Side chains at the interface of a minibinder and a Pseudomonas SUKH-1 protein

The starting design is a 64-residue minibinder that lays its second helix across a Pseudomonas protein of the SMI1 / KNR4 family (SUKH-1). Every structure and outcome here is a computed prediction, with no binding measured.

Target: MNSNVKNKLKLIAIKKSEEGRFLPNGVDEVELSVFLSSCKAELGGEPPQDYLEFLKLHNGLTVEGVFVYSTKRLPIVGSTAKTLAFVEMNVISRDVEELKGFLVFGDSDQDEYVLDLSTGMYQVRDKQAFDNVYEEFECFDDLLLFMLDLALRRIG

Starting binder: MSEEALRLLAKDVKPILERFQKDLRKIEAANKAGMSEEEAARKARFSLRMFELRVRRATIYFSN

The predicted pose of the binder on its target:
């Protein structure tokens, strides 16, 4: 995992703990195995390895309206909010035929954070005008950094 | 669903609805400017499906 990702996650965790809120724990091996089976059954394959490495540190993230999806809906300690589940969100998204070519890792009020399966590129797409691609990355960790930077800017 | 949750859901749905209405107005304008009825209908159906998806997502955010 990219050291910048780890550093930004640590900073977010410190800032949220000052508000009595805590990031989810990392996924355990049993839950990860169940999750991978669900991905194969519902989505036709396993998610990228770098996303799984993130889940081992934190099983999702819900900070300042920025969502990184988890293996299942999890309560957030200190909040009424829950994480959003990766398989559920992708199954719902893929009811729209044009979206079957993507995996969605998260969203915010501004953006959707996806893997374009046709190109293998990770993308920040506009929430409302999905065809608008704002950023494109070769790896998951760079997409995750973009999401963490947004969360950090909103924390202040 | 609590009154607070309903108010928050309505707050999130309003911009989704406004975007859908904007998309439909753009399609109508494009049709008047020469886009075929078939292409306008296809774009309208896609816009409707995206609206439905976004509303469904919003309810997930508030369902407990």
């Amino acid at each position: 995992m990219n050291s910048n990702v780890k550093n930004k996650l640590k900073l977010i965790a410190i800032k949220k703990s000052e508000e009595g809120r805590f990031l989810p724990n990392g996924v355990d091996e049993v839950e990860l195995s169940v999750f991978l089976s669900s991905c194969k059954a519902e989505l036709g394959g396993e998610p990228p390895q770098d996303y799984l490495e993130f889940l081992k540190l934190h099983n999702g993230l819900t900070v300042e309206g920025v969502f990184v999806y988890s293996t299942k809906r999890l309560p957030i300690v200190g909040s009424t909010a829950k994480t959003l589940a990766f398989v559920e969100m992708n199954v719902i998204s893929r009811d729209v035929e044009e979206l079957k070519g993507f995996l969605v890792f998260g969203d915010s009020d501004q953006d959707e954070y996806v893997l374009d399966l046709s190109t293998g590129m990770y993308q920040v797409r506009d929430k409302q005008a999905f065809d608008n691609v704002y950023e494109e990355f070769e790896c998951f960790d760079d997409l995750l950094l973009f999401m963490l930077d947004l969360a950090l800017r909103r924390i202040g | 669903m609590s009154e607070e949750a309903l108010r928050l859901l309505a707050k999130d749905v309003k911009p989704i609805l406004e975007r859908f209405q904007k998309d439909l107005r753009k399609i109508e304008a494009a049709n008047k400017a020469g886009m075929s009825e078939e292409e306008a209908a296809r774009k309208a159906r896609f816009s409707l499906r995206m609206f439905e998806l976004r509303v469904r997502r919003a309810t997930i955010y508030f369902s407990n």

At one end of the interface, binder F46, R49 and M50 gather around target V96. In the middle, binder L53, R56, R57 and I60 follow the target helix bearing M89 and I92. At the other end, binder Y61 rests against target L84. The binder's first helix reaches target Q128 and A129 through R19. Each variant below is made from the best design so far, the incumbent, and compared with it.

The substitution Y61F, near the end of the second helix, leaves predicted binding unchanged. Removing the hydroxyl costs a hydrogen bond to target D107, while the ring keeps target L84 and adds T62, F67 and A81. Binder R57 also loses its hydrogen bond to target S93. The gains and losses may cancel, and the starting design stays.

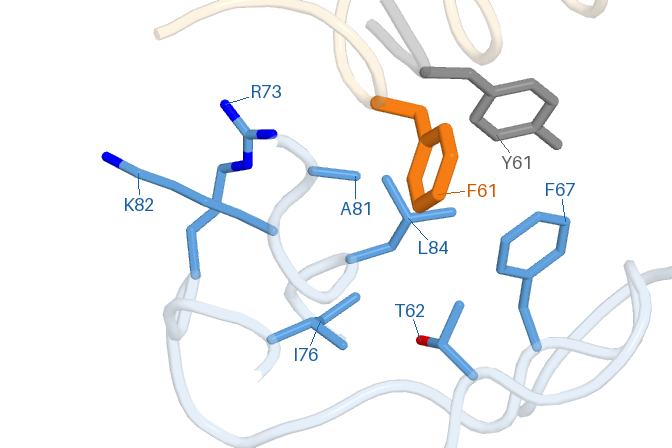
Y61F, with the old side chain in gray, the new one in orange, and target residues including T62, F67, A81 and L84 in blue. These views use one predicted model apiece and draw its polar contacts as dashes; the discussion ignores those that don't recur across predictions.

R56H is predicted to be harmless, but is not kept. Histidine still touches target I92, though it gives up arginine's salt bridge to target D95. That charge pair seems to contribute little.

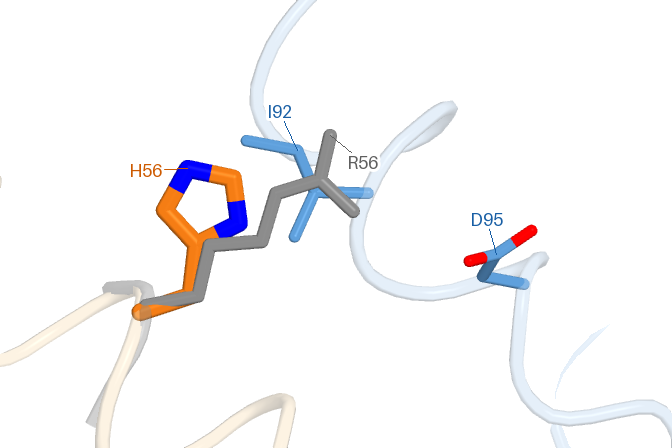
R56H beside target I92 and D95.

F46I brings a large predicted gain and becomes the incumbent. Phenylalanine lies against target V96 and E98, whereas the smaller isoleucine keeps only E98, and the whole binder shifts. Salt bridges form from binder R19, R42 and R45 to target D126, D131 and E98 respectively, while binder R54 loses a hydrogen bond to the target backbone. Removing the bulky ring may let the helices settle more favorably.

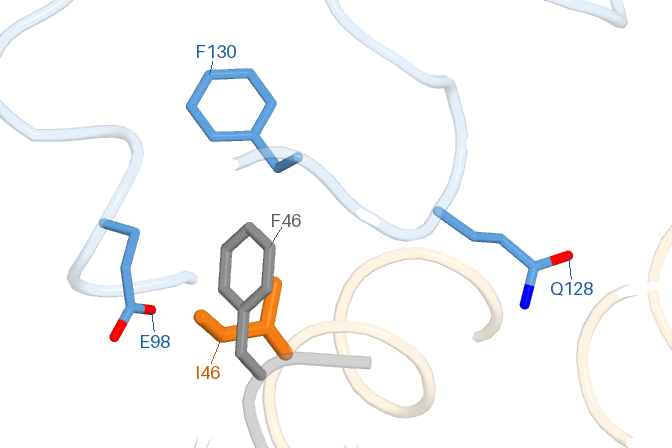
F46I near target E98, Q128 and F130, with the old binder laid onto the new pose.

With M50N, predicted binding is sharply reduced. In the incumbent, methionine reaches among target L99, E112, Q128 and F130. With asparagine, the binder cannot be placed reliably. A short, polar amide is probably a poor replacement for a long, flexible hydrophobic chain in this partly nonpolar patch.

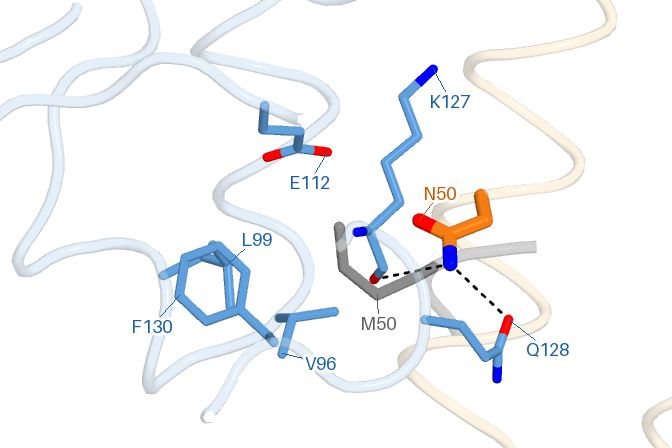
M50N among target L99, E112, Q128 and F130.

I46L outperforms the incumbent in silico and is carried forward. Both isomers touch target E98, so the visible differences lie elsewhere. On the first helix, binder F20 now meets target Q128, and binder D23 meets target Q128 and A129, although binder R45 loses its salt bridge and M50 some packing. Leucine branches farther from the backbone and suits helices better, which may help seat the binder.

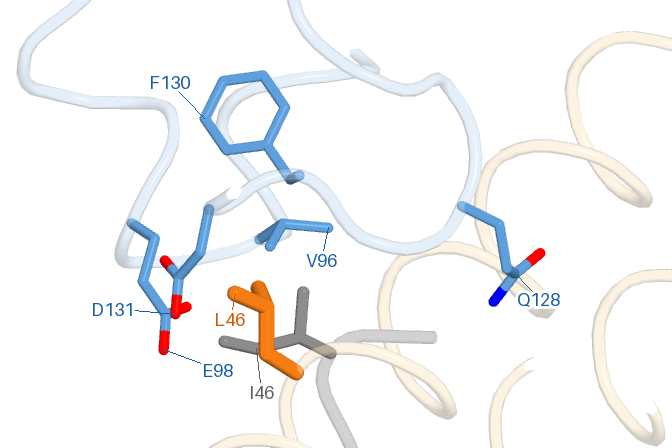
I46L near target V96, E98 and F130.

R57L makes no clear difference to predicted binding, so arginine stays. Leucine retains contact with target M89 and adds I92, but cannot reproduce the hydrogen bond to target S93 or the salt bridge to target E112. Extra nonpolar contact, and relief from the nearby positive charge of target K127, may compensate.

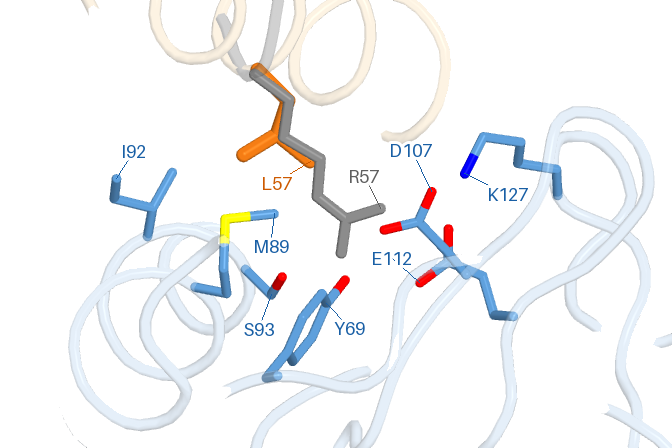
R57L with target M89, I92, S93, E112 and K127.

The Y61M variant performs on a par with the incumbent in silico and is set aside. Tyrosine's contact with target L84 gives way to methionine's with target F67, plus a backbone hydrogen bond to target R73. This looks like an even exchange.

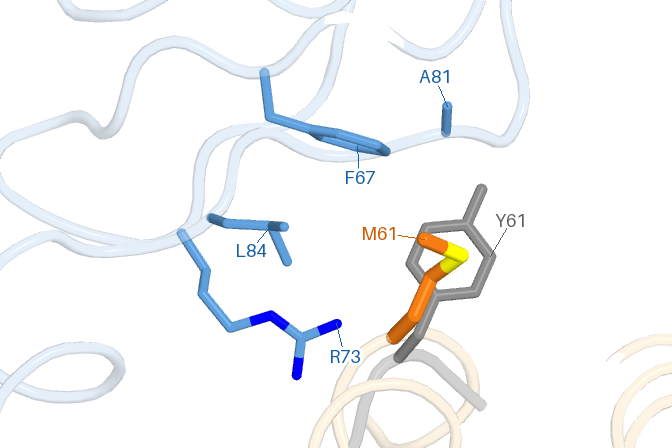
Y61M beside target F67, R73, A81 and L84.

F20D, on the first helix, is a predicted loss. Phenylalanine leans on target Q128, but aspartate finds no lasting partner, and binder D23 also comes away from target Q128 and A129. Despite some new contacts along the second helix, the ring seems useful for holding the first in place.

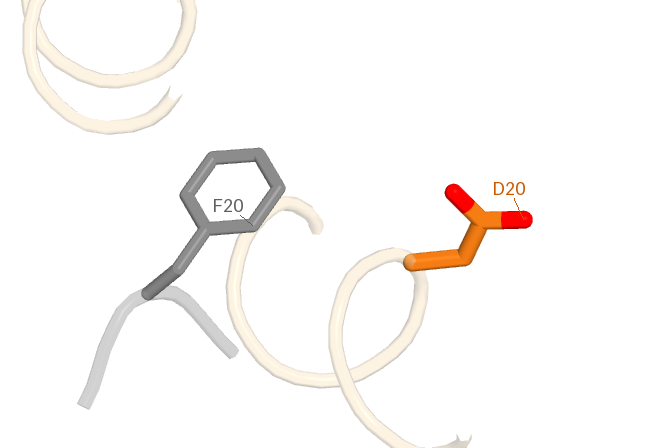
F20D, with the old binder laid onto the new pose and no target residue near enough to draw.

L46N is predicted to be very harmful. Leucine rests against target E98, while the asparagine variant has no dependable docking position. Because these side chains are of broadly similar size and shape, the result suggests that nonpolar character matters here.

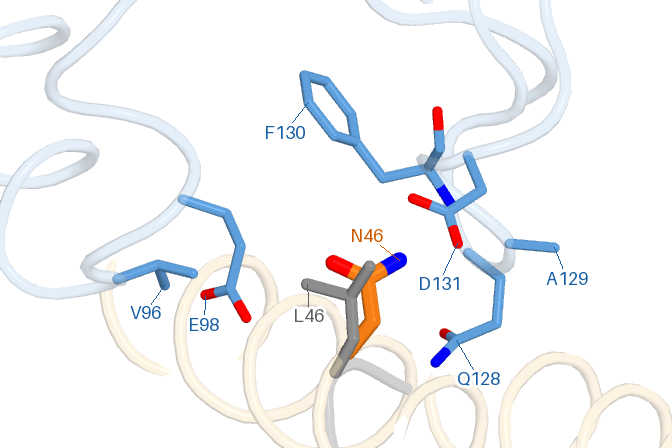
L46N near target V96, E98 and F130, with the variant laid onto the earlier design's pose.

Predicted binding is unchanged by S63Y, in the binder's tail, and serine is retained. Serine only grazes target R73, and tyrosine makes no consistent contact, so the larger side chain apparently has nothing to fill.

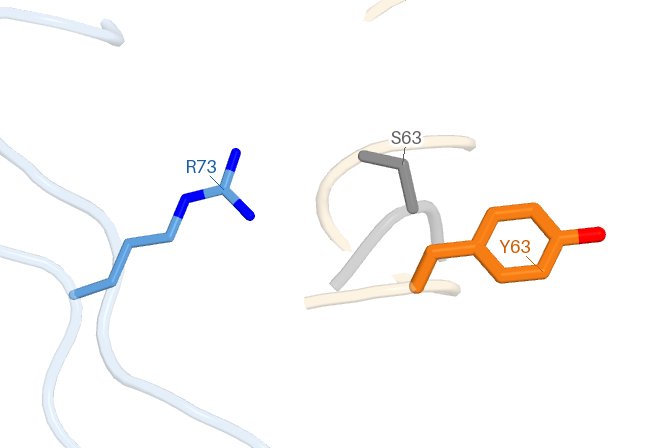
S63Y beside target R73.

L46G gives a far poorer predicted binder. The side chain that meets target E98 is gone, and no trustworthy arrangement of the complex emerges. Glycine also tends to destabilize helices, so both lost packing and added flexibility could be responsible.

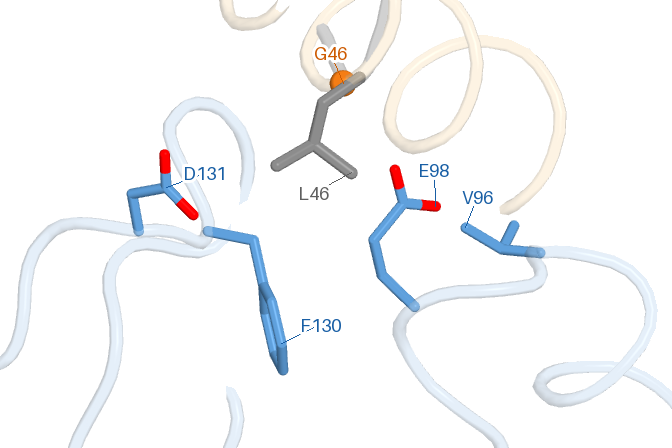
L46G near target V96, E98 and F130, with the variant laid onto the earlier design's pose.

Y61F, now made in the design carrying L46, improves predicted binding and becomes the incumbent. Here tyrosine touches only target L84. Phenylalanine nestles among target T62, F67, I76, A81, K82 and L84, and its backbone hydrogen bonds to target R73. This largely hydrophobic pocket should suit a plain aromatic ring. Unlike in the starting design, tyrosine has no hydrogen bond to target D107 to surrender, which may explain why the same substitution fares differently.

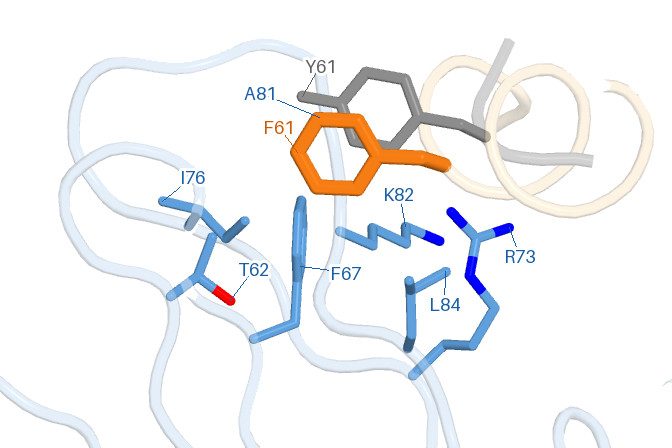
Y61F among target T62, F67, I76, A81, K82 and L84.

R54N and F62Y, made together, are predicted to be helpful, and both are kept. Asparagine preserves contact with target K127 without placing a positive charge beside it, though arginine's hydrogen bond to target Q128 is lost. At binder position 62, tyrosine reaches target A81, where phenylalanine had no stable contact. Reduced repulsion, added packing or both could account for the gain, since neither substitution is tested alone.

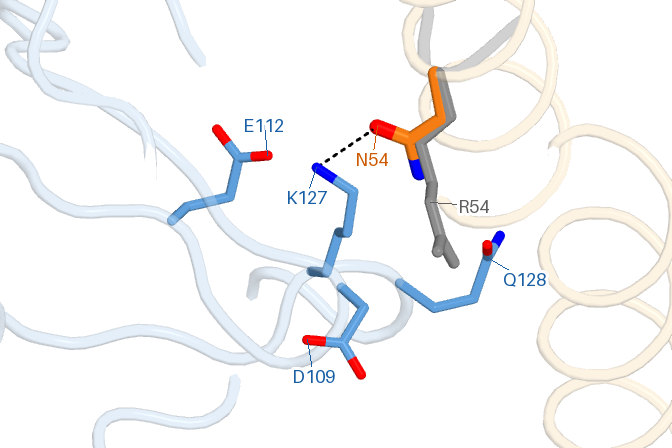
R54N near target D109, E112, K127 and Q128.

I60R is neutral in silico and is not adopted. Like isoleucine, arginine lies against target R73, L84, E88 and M89. It adds a salt bridge to E88 but brings its charge close to the positive R73, and binder F61 loses its backbone hydrogen bond to that residue. Attraction and repulsion plausibly balance.

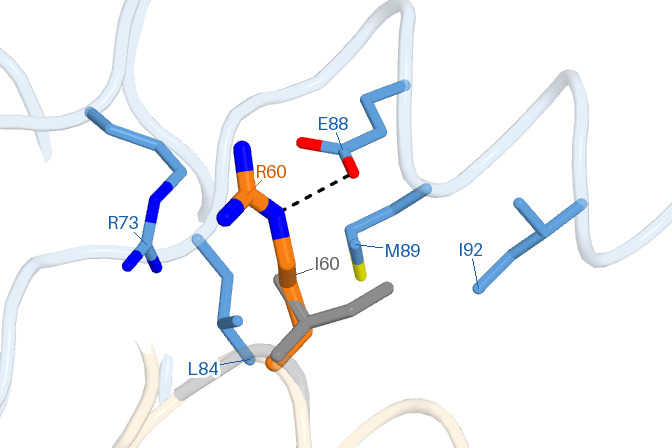
I60R with target R73, L84, E88 and M89.

F51M leaves predicted binding about where it was, and the incumbent stands. Either side chain merely brushes target Q128, consistent with a peripheral position. Some contacts elsewhere drop away without evident cost.

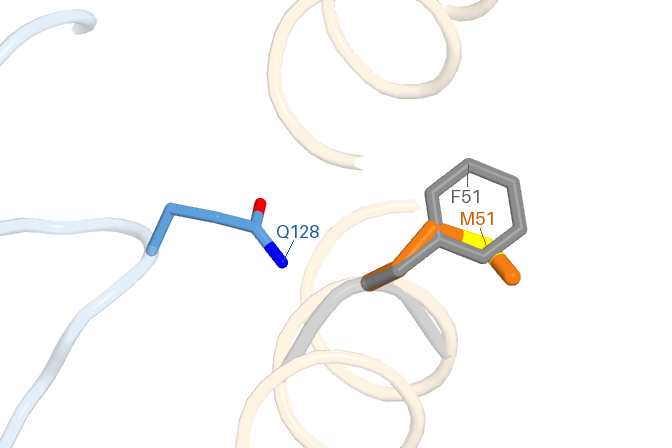
F51M beside target Q128.

F61V underperforms the incumbent in silico. Valine still meets target F67, A81 and L84, but loses the ring's packing against target T62, I76 and K82, and the nearby binder backbone loses its hydrogen bonds to target R73. Valine is hydrophobic, but probably too short to fill the pocket.

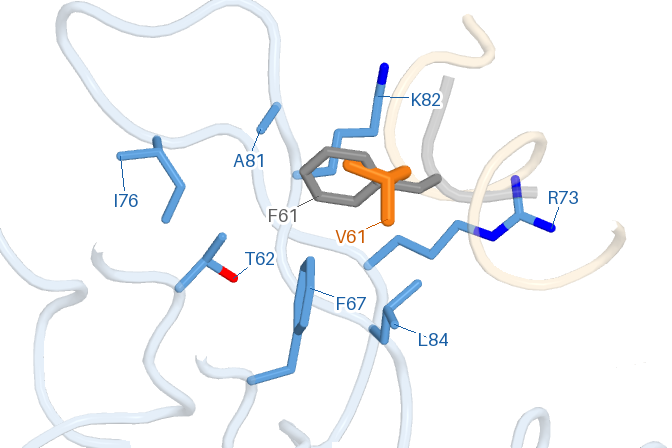
F61V among target T62, F67, R73, I76, A81 and L84.

The best design overall carries F46L, R54N, Y61F and F62Y. It is a far better predicted binder than the start, and its interface is modelled with confidence.

Final binder: MSEEALRLLAKDVKPILERFQKDLRKIEAANKAGMSEEEAARKARLSLRMFELNVRRATIFYSN

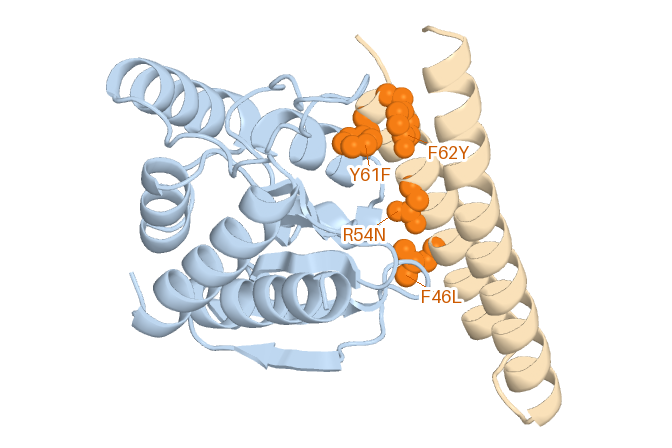
The final complex, with the target in pale blue, the binder in pale orange and side chains that differ from the start as orange spheres.

Against this target, the predictions favor a helix with hydrophobic anchors at both ends of the interface. Binder position 46, beside target E98, does best with a medium aliphatic side chain: leucine leads isoleucine, and both are well ahead of phenylalanine. Position 50 favors methionine, reaching toward target L99 and F130. Once L46 is present, position 61 favors phenylalanine in the pocket lined by target F67, I76 and L84. Binder F20 appears to support the first helix at target Q128, and binder N54 and Y62 are favored as a pair.

Between the anchors, binder positions 56, 57 and 60 each tolerate a substitution that preserves packing against the target helix around M89 and I92, and adding or removing a salt bridge there makes little predicted difference. The choices the predictions disfavor are asparagine or glycine at binder position 46, asparagine at 50, aspartate at 20, and a side chain as short as valine at 61.